# Substitutions in a minibinder against an Algoriphagus transcriptional regulator

The target is a DNA-binding transcriptional regulator from Algoriphagus with an XRE-family helix-turn-helix domain.

Target sequence: MEHEVIVQISNKIKSIRKEKGMTLQDIADLAGVTKGLISQIENSRTIPSLLVLIQIVKALKVDLDSFFSELDLHAREAPILVQRKSAYVRFEKEAASGYEYSRIFTKKVKQSTIDIVLLEIQPGSSRDFVQTEAFEYKYIISGSVRYLFRDQEIDLEPGDSMLFDGRLEHNPVNIGDAPVQMLVVYFFEEKA

Starting binder: MKKYKFDSKDLYELFSPEEIAKLAKELGGEDKFYDYFYEQYQEGLKEADLGDNFSNDKLSRAIIFIIFLNIKQEVAKEKKKKKKR

All structures and binding effects here are computed rather than measured, and may be mistaken.

## Round 1: Tyr12 to Lys

In the starting binder, our first template, Tyr12 of helix 1 rests against the target's Val89, Arg103 and Thr106. What happens with lysine there?

Prediction: Computed binding is about the same. Lys12 only grazes target Arg76, and the binder's Asp7 loses its salt bridge to target Arg103. The ring's packing appears dispensable, and the template stays.

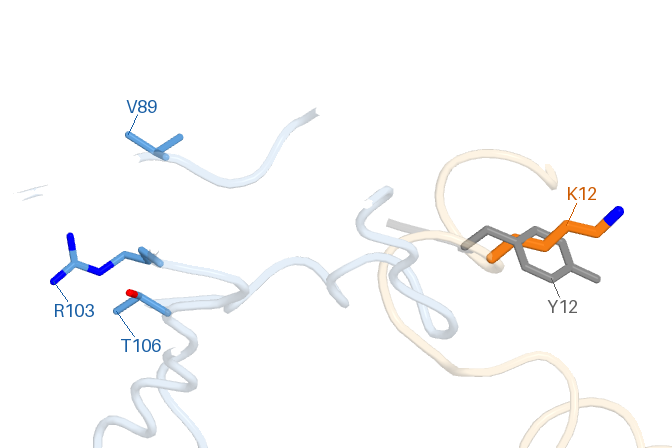
Tyr12 to Lys, with the old side chain gray, the new one orange, and target Val89, Arg103 and Thr106 blue. These views use one predicted model apiece and draw its polar contacts as dashes; a bond that most other predictions lack is treated as absent in the text.

## Round 2: Ala62 to Ser

Ala62, in the binder's helix 4, sits against target Phe68. What does adding a hydroxyl do?

Prediction: Predicted binding holds steady. Ser62 keeps the contact and hydrogen bonds to the Phe68 backbone, which may only repay the cost of taking a hydroxyl out of water. Alanine is retained.

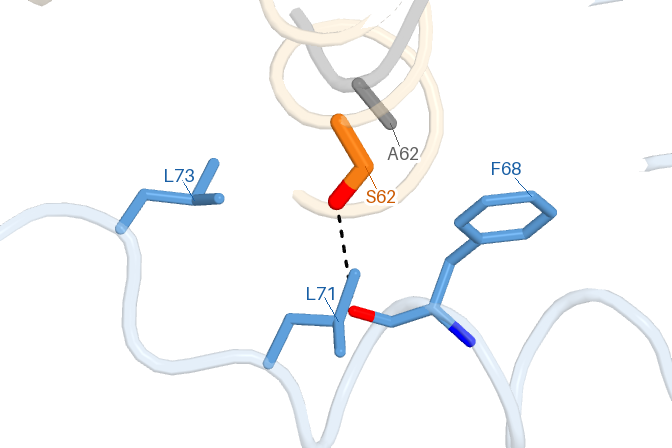
Ala62 to Ser beside target Phe68, Leu71 and Leu73.

## Round 3: Lys58 to Ala

The binder's Lys58, in helix 4, lies against target Ser69. Does trimming it to alanine matter?

Prediction: The variant is a comparable predicted binder and is not adopted. Ala58 still meets Ser69, suggesting that the long, charged side chain adds little in this template.

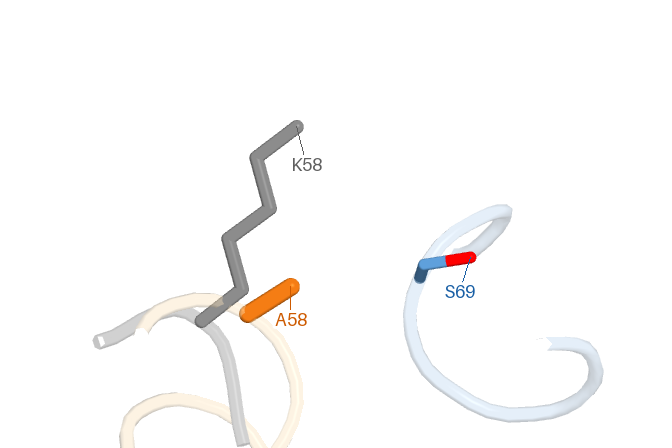
Lys58 to Ala beside target Ser69.

## Round 4: Tyr4 to Leu

Tyr4, in the binder's opening loop, brushes target Arg90, Phe91 and Glu92. How does leucine compare?

Prediction: Computed binding hardly moves. Leu4 settles against target Val89, a compatible nonpolar pairing that may be too peripheral to count. The template keeps tyrosine.

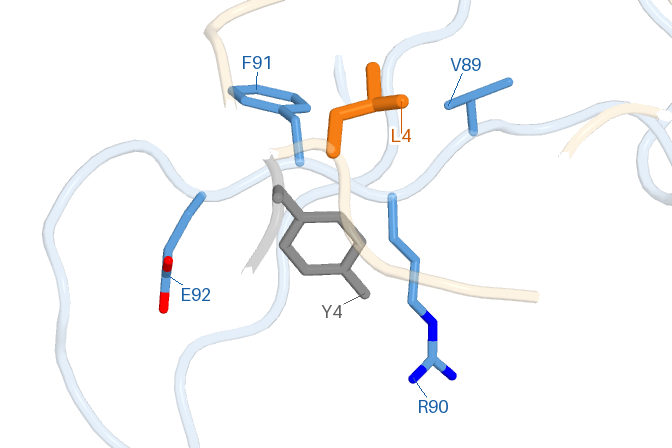
Tyr4 to Leu with target Val89, Arg90, Phe91 and Glu92.

## Round 5: Glu43 to Lys

Glu43, in the binder's helix 3, leans on target Leu51. What follows from reversing its charge?

Prediction: Predicted binding is much the same, and the template stands. Lys43 only skims Leu51. A nonpolar neighbour offers neither charge a partner, which may explain the indifference.

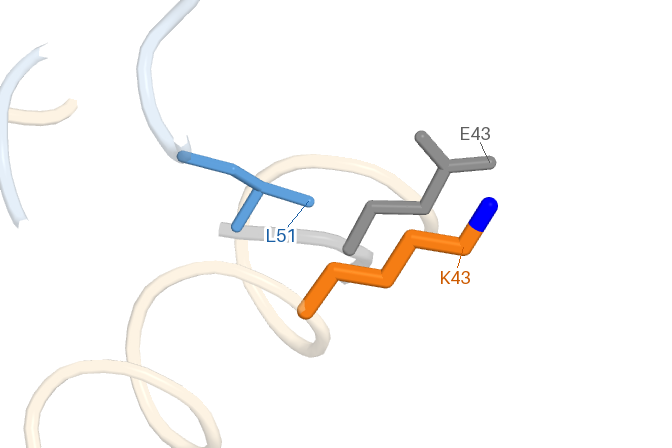
Glu43 to Lys beside target Leu51.

## Round 6: Leu14 to Trp

Leu14, in the binder's helix 1, touches target Leu73. What does a bulky tryptophan do here?

Prediction: Computed binding stays level, so leucine remains. Trp14 keeps the Leu73 contact and hydrogen bonds to its backbone. The binder shifts, however, and its Lys9 and Tyr12 leave target Phe188 and Val89, respectively, so gains and losses may cancel.

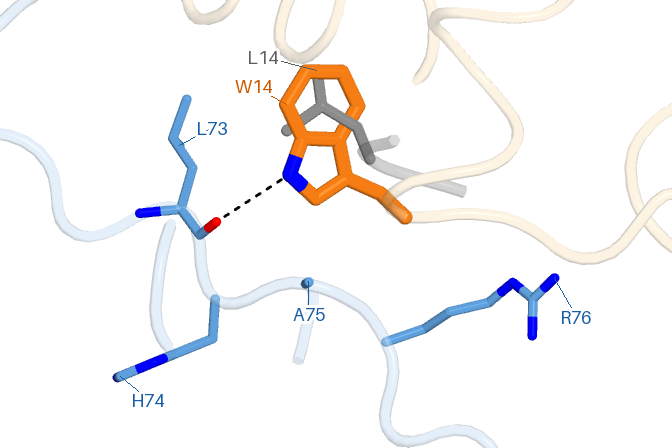
Leu14 to Trp with target Leu73, His74, Ala75 and Arg76.

## Round 7: Tyr12 to Asp

What if the binder's Tyr12, lying against target Val89, Arg103 and Thr106, becomes a short, acidic aspartate?

Prediction: Predicted binding is essentially unchanged, and the template stays. Asp12 finds no lasting partner, not even the positive Arg103. As with lysine, the result suggests that the interface depends little on this ring.

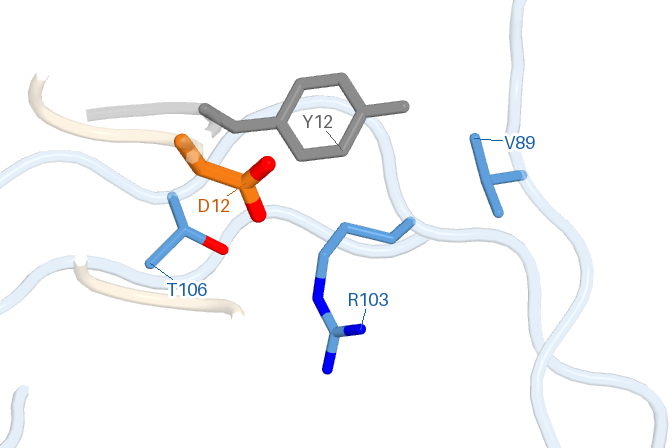
Tyr12 to Asp with target Val89, Arg103 and Thr106.

## Round 8: Gln40 to Tyr

Gln40, in the binder's helix 3, just reaches target Leu50. Does an aromatic side chain change anything?

Prediction: This is a similar predicted binder, and it is set aside. Tyr40 also makes only glancing contact with Leu50, so the position probably lies too far out to bury a ring.

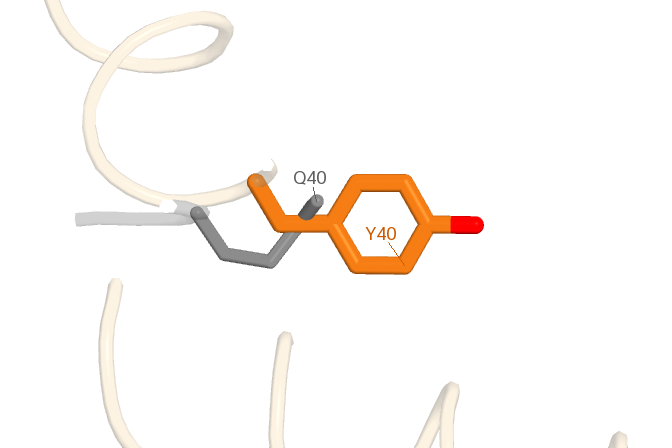
Gln40 to Tyr, with no target residue close enough to draw.

## Round 9: Lys9 to Arg and Leu59 to Val

The binder's Lys9, in helix 1, contacts target Thr106 and Phe188 near the like-charged Lys191. Its Leu59, in helix 4, rests on target Phe68. How do arginine and valine fare together?

Prediction: The pair is predicted to boost binding, and both substitutions enter the template. The binder shifts, leaving Arg9 without a steady contact while Val59 meets target Asp65, Phe68 and Ser69. Salt bridges form from binder Glu19 to target Arg76 and from binder Glu47 to target Lys58. The smaller valine may seat helix 4 better, or repulsion at position 9 may ease, but neither substitution can be credited alone.

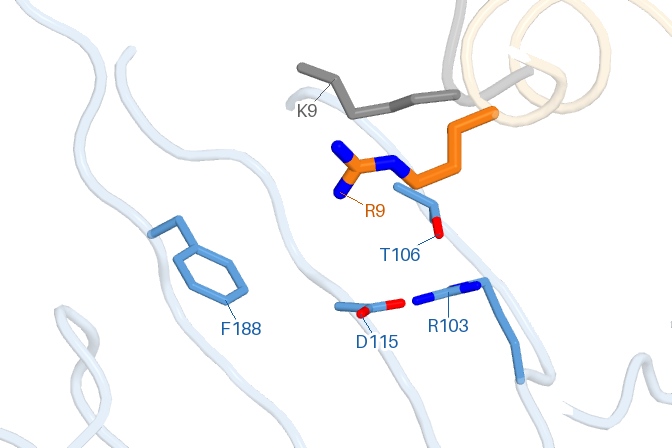
Lys9 to Arg with target Arg103, Thr106, Asp115 and Phe188.

## Round 10: Lys58 to Ala

In the new template, the binder's Lys58 both touches target Ser69 and hydrogen bonds to its backbone. What does alanine do now?

Prediction: Computed binding goes down sharply, so lysine stays. Ala58 still touches Ser69, but its methyl group cannot supply the hydrogen bond. Binder Val59 also loses target Ser69, and binder Ile63 loses target Phe68. Lysine probably anchors the shifted helix, which would explain why the same substitution is harmless in round 3.

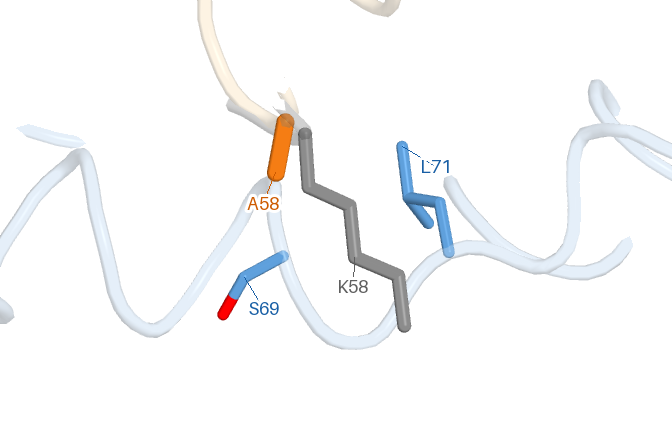
Lys58 to Ala with target Ser69 and Leu71.

## Round 11: Ala62 to Gly

The binder's Ala62 presents its methyl group to target Phe68. What happens without it?

Prediction: Predicted binding shows little change, and alanine is kept. Gly62 only brushes target Phe68 and Leu73. The binder repositions, and new contacts from its Asp7, Arg9 and Pro17 may offset the lost packing.

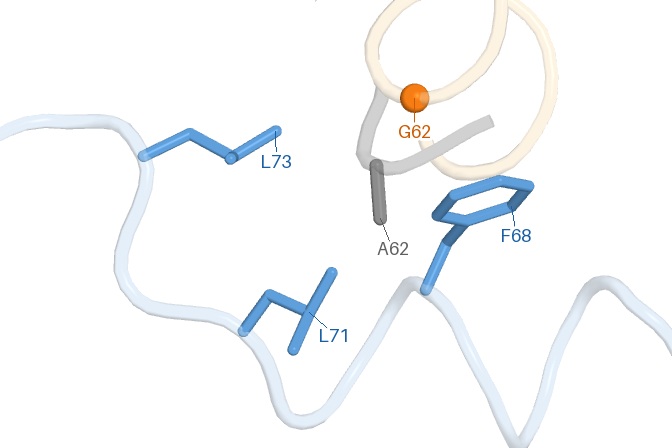
Ala62 to Gly with target Phe68, Leu71 and Leu73.

## Round 12: Asn56 to Thr

Asn56, in the binder's loop before helix 4, has no steady target contact in this template. How does threonine fare?

Prediction: Computed binding stays about where it was, and the template is unchanged. Thr56 finds no lasting partner either, so this polar exchange probably matters little to the interface.

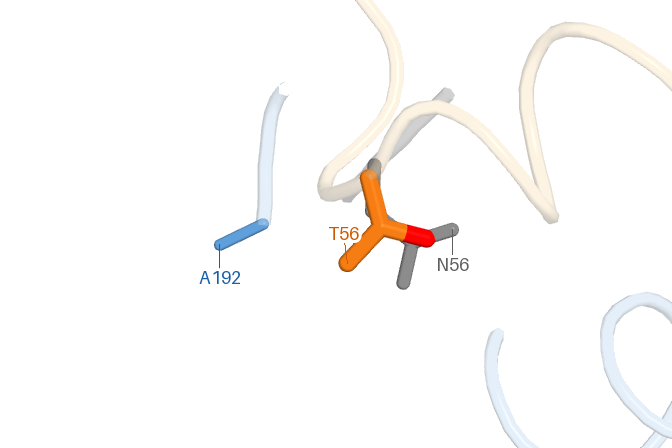
Asn56 to Thr near target Ala192.

## Round 13: Glu18 to Tyr

Glu18, in the binder's helix 2, lies against target Ala87. What is the effect of tyrosine?

Prediction: The variant is a poorer predicted binder and is dropped. Tyr18 scarcely reaches Ala87, and binder Glu47 loses its contact with target Gln55 and its salt bridge to target Lys58. Those Glu47 losses also occur harmlessly in round 11, so the contacts do not fully explain the result.

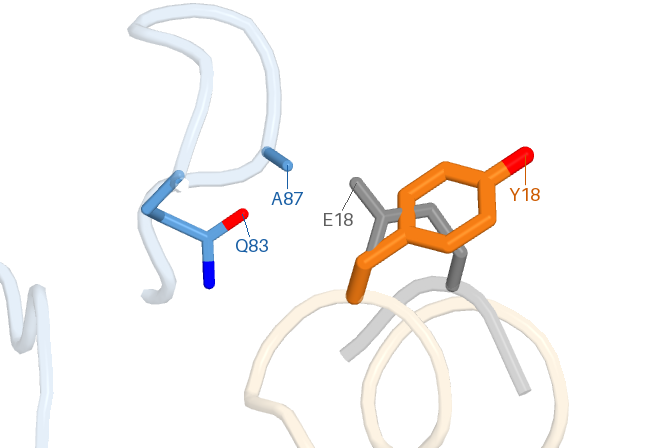
Glu18 to Tyr with target Gln83 and Ala87.

## Round 14: Glu47 to Leu and Asp57 to Glu

The binder's Glu47, in helix 3, lies along target Leu51, Ile54 and Gln55, with a salt bridge and a backbone hydrogen bond to target Lys58. Its Asp57, in helix 4, pairs with target Lys108 near the like-charged Glu190. What comes of substituting both?

Prediction: Predicted binding is weaker, and neither is kept. Leu47 retains Leu51, Ile54 and the backbone bond but gives up Gln55 and the salt bridge. Glu57 merely grazes target Lys191. Losing the charge pairs is a plausible cause, though the two effects cannot be separated.

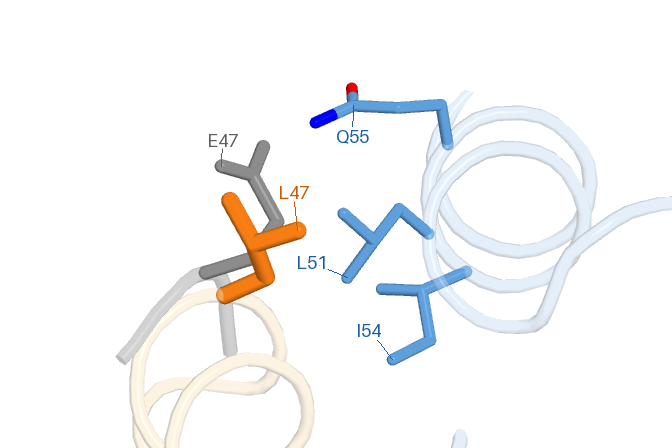
Glu47 to Leu with target Leu51, Ile54 and Gln55, the old binder overlaid on the new pose.

## Round 15: Ile63 to Phe

Ile63, in the binder's helix 4, contacts target Leu50 and Phe68. How does phenylalanine compare?

Prediction: Computed binding goes up, and this becomes the template. Phe63 keeps both contacts and also reaches target Ile54, while binder Ile66 regains target Leu50. The larger ring probably covers this hydrophobic patch more completely.

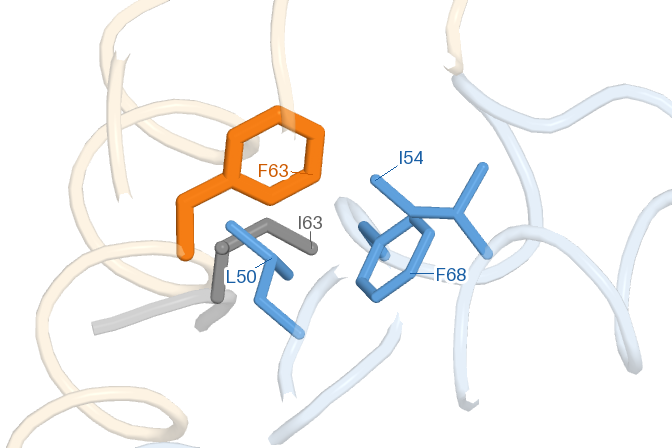
Ile63 to Phe with target Leu50, Ile54 and Phe68.

## Round 16: Arg61 to Asp

Arg61, in the binder's helix 4, lightly touches target Leu73 and Lys108. What does a negative charge do here?

Prediction: Predicted binding is about equal, and arginine stays. Asp61 skims Leu73 and forms no salt bridge with Lys108, perhaps because it is too short to reach.

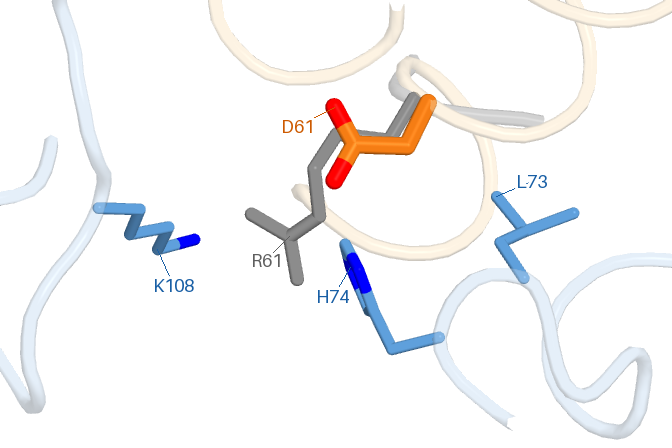
Arg61 to Asp with target Leu73, His74 and Lys108.

## Which design comes out best?

The round 15 template, carrying Lys9 to Arg, Leu59 to Val and Ile63 to Phe, is a far better predicted binder than the start.

Final binder: MKKYKFDSRDLYELFSPEEIAKLAKELGGEDKFYDYFYEQYQEGLKEADLGDNFSNDKVSRAFIFIIFLNIKQEVAKEKKKKKKR

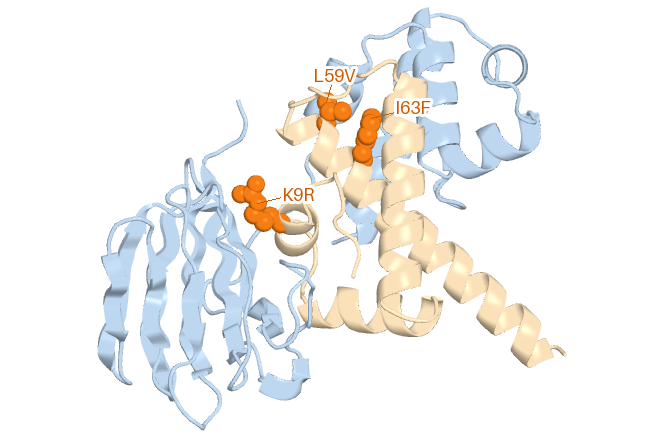
The final complex, with the target pale blue, the binder pale orange and the substituted side chains as orange spheres.

## What does this target want from a binder?

The predictions favor a hydrophobic face on binder helix 4 against target Leu50, Ile54 and Phe68, with an aromatic ring at position 63. Compact Val59 is favored together with Arg9, which meets target Thr113 and Phe188 in the final model. Small residues suffice at position 62. Binder Phe65, Ile66, Ile67 and Leu69 extend the nonpolar face, and Asn70 and Gln73 hydrogen bond to the target backbone around Ile47, though none of these is varied.

Around that face, the predictions favor keeping the binder's long, basic Lys58, its Glu18, and its acidic pair Glu47 and Asp57. They argue against alanine at 58 once the binder has shifted, tyrosine at 18, and Leu47 combined with Glu57. The substitutions tried at binder positions 4, 12, 14, 40, 43, 56 and 61 make little predicted difference, but tolerance in one template may not carry over to the next.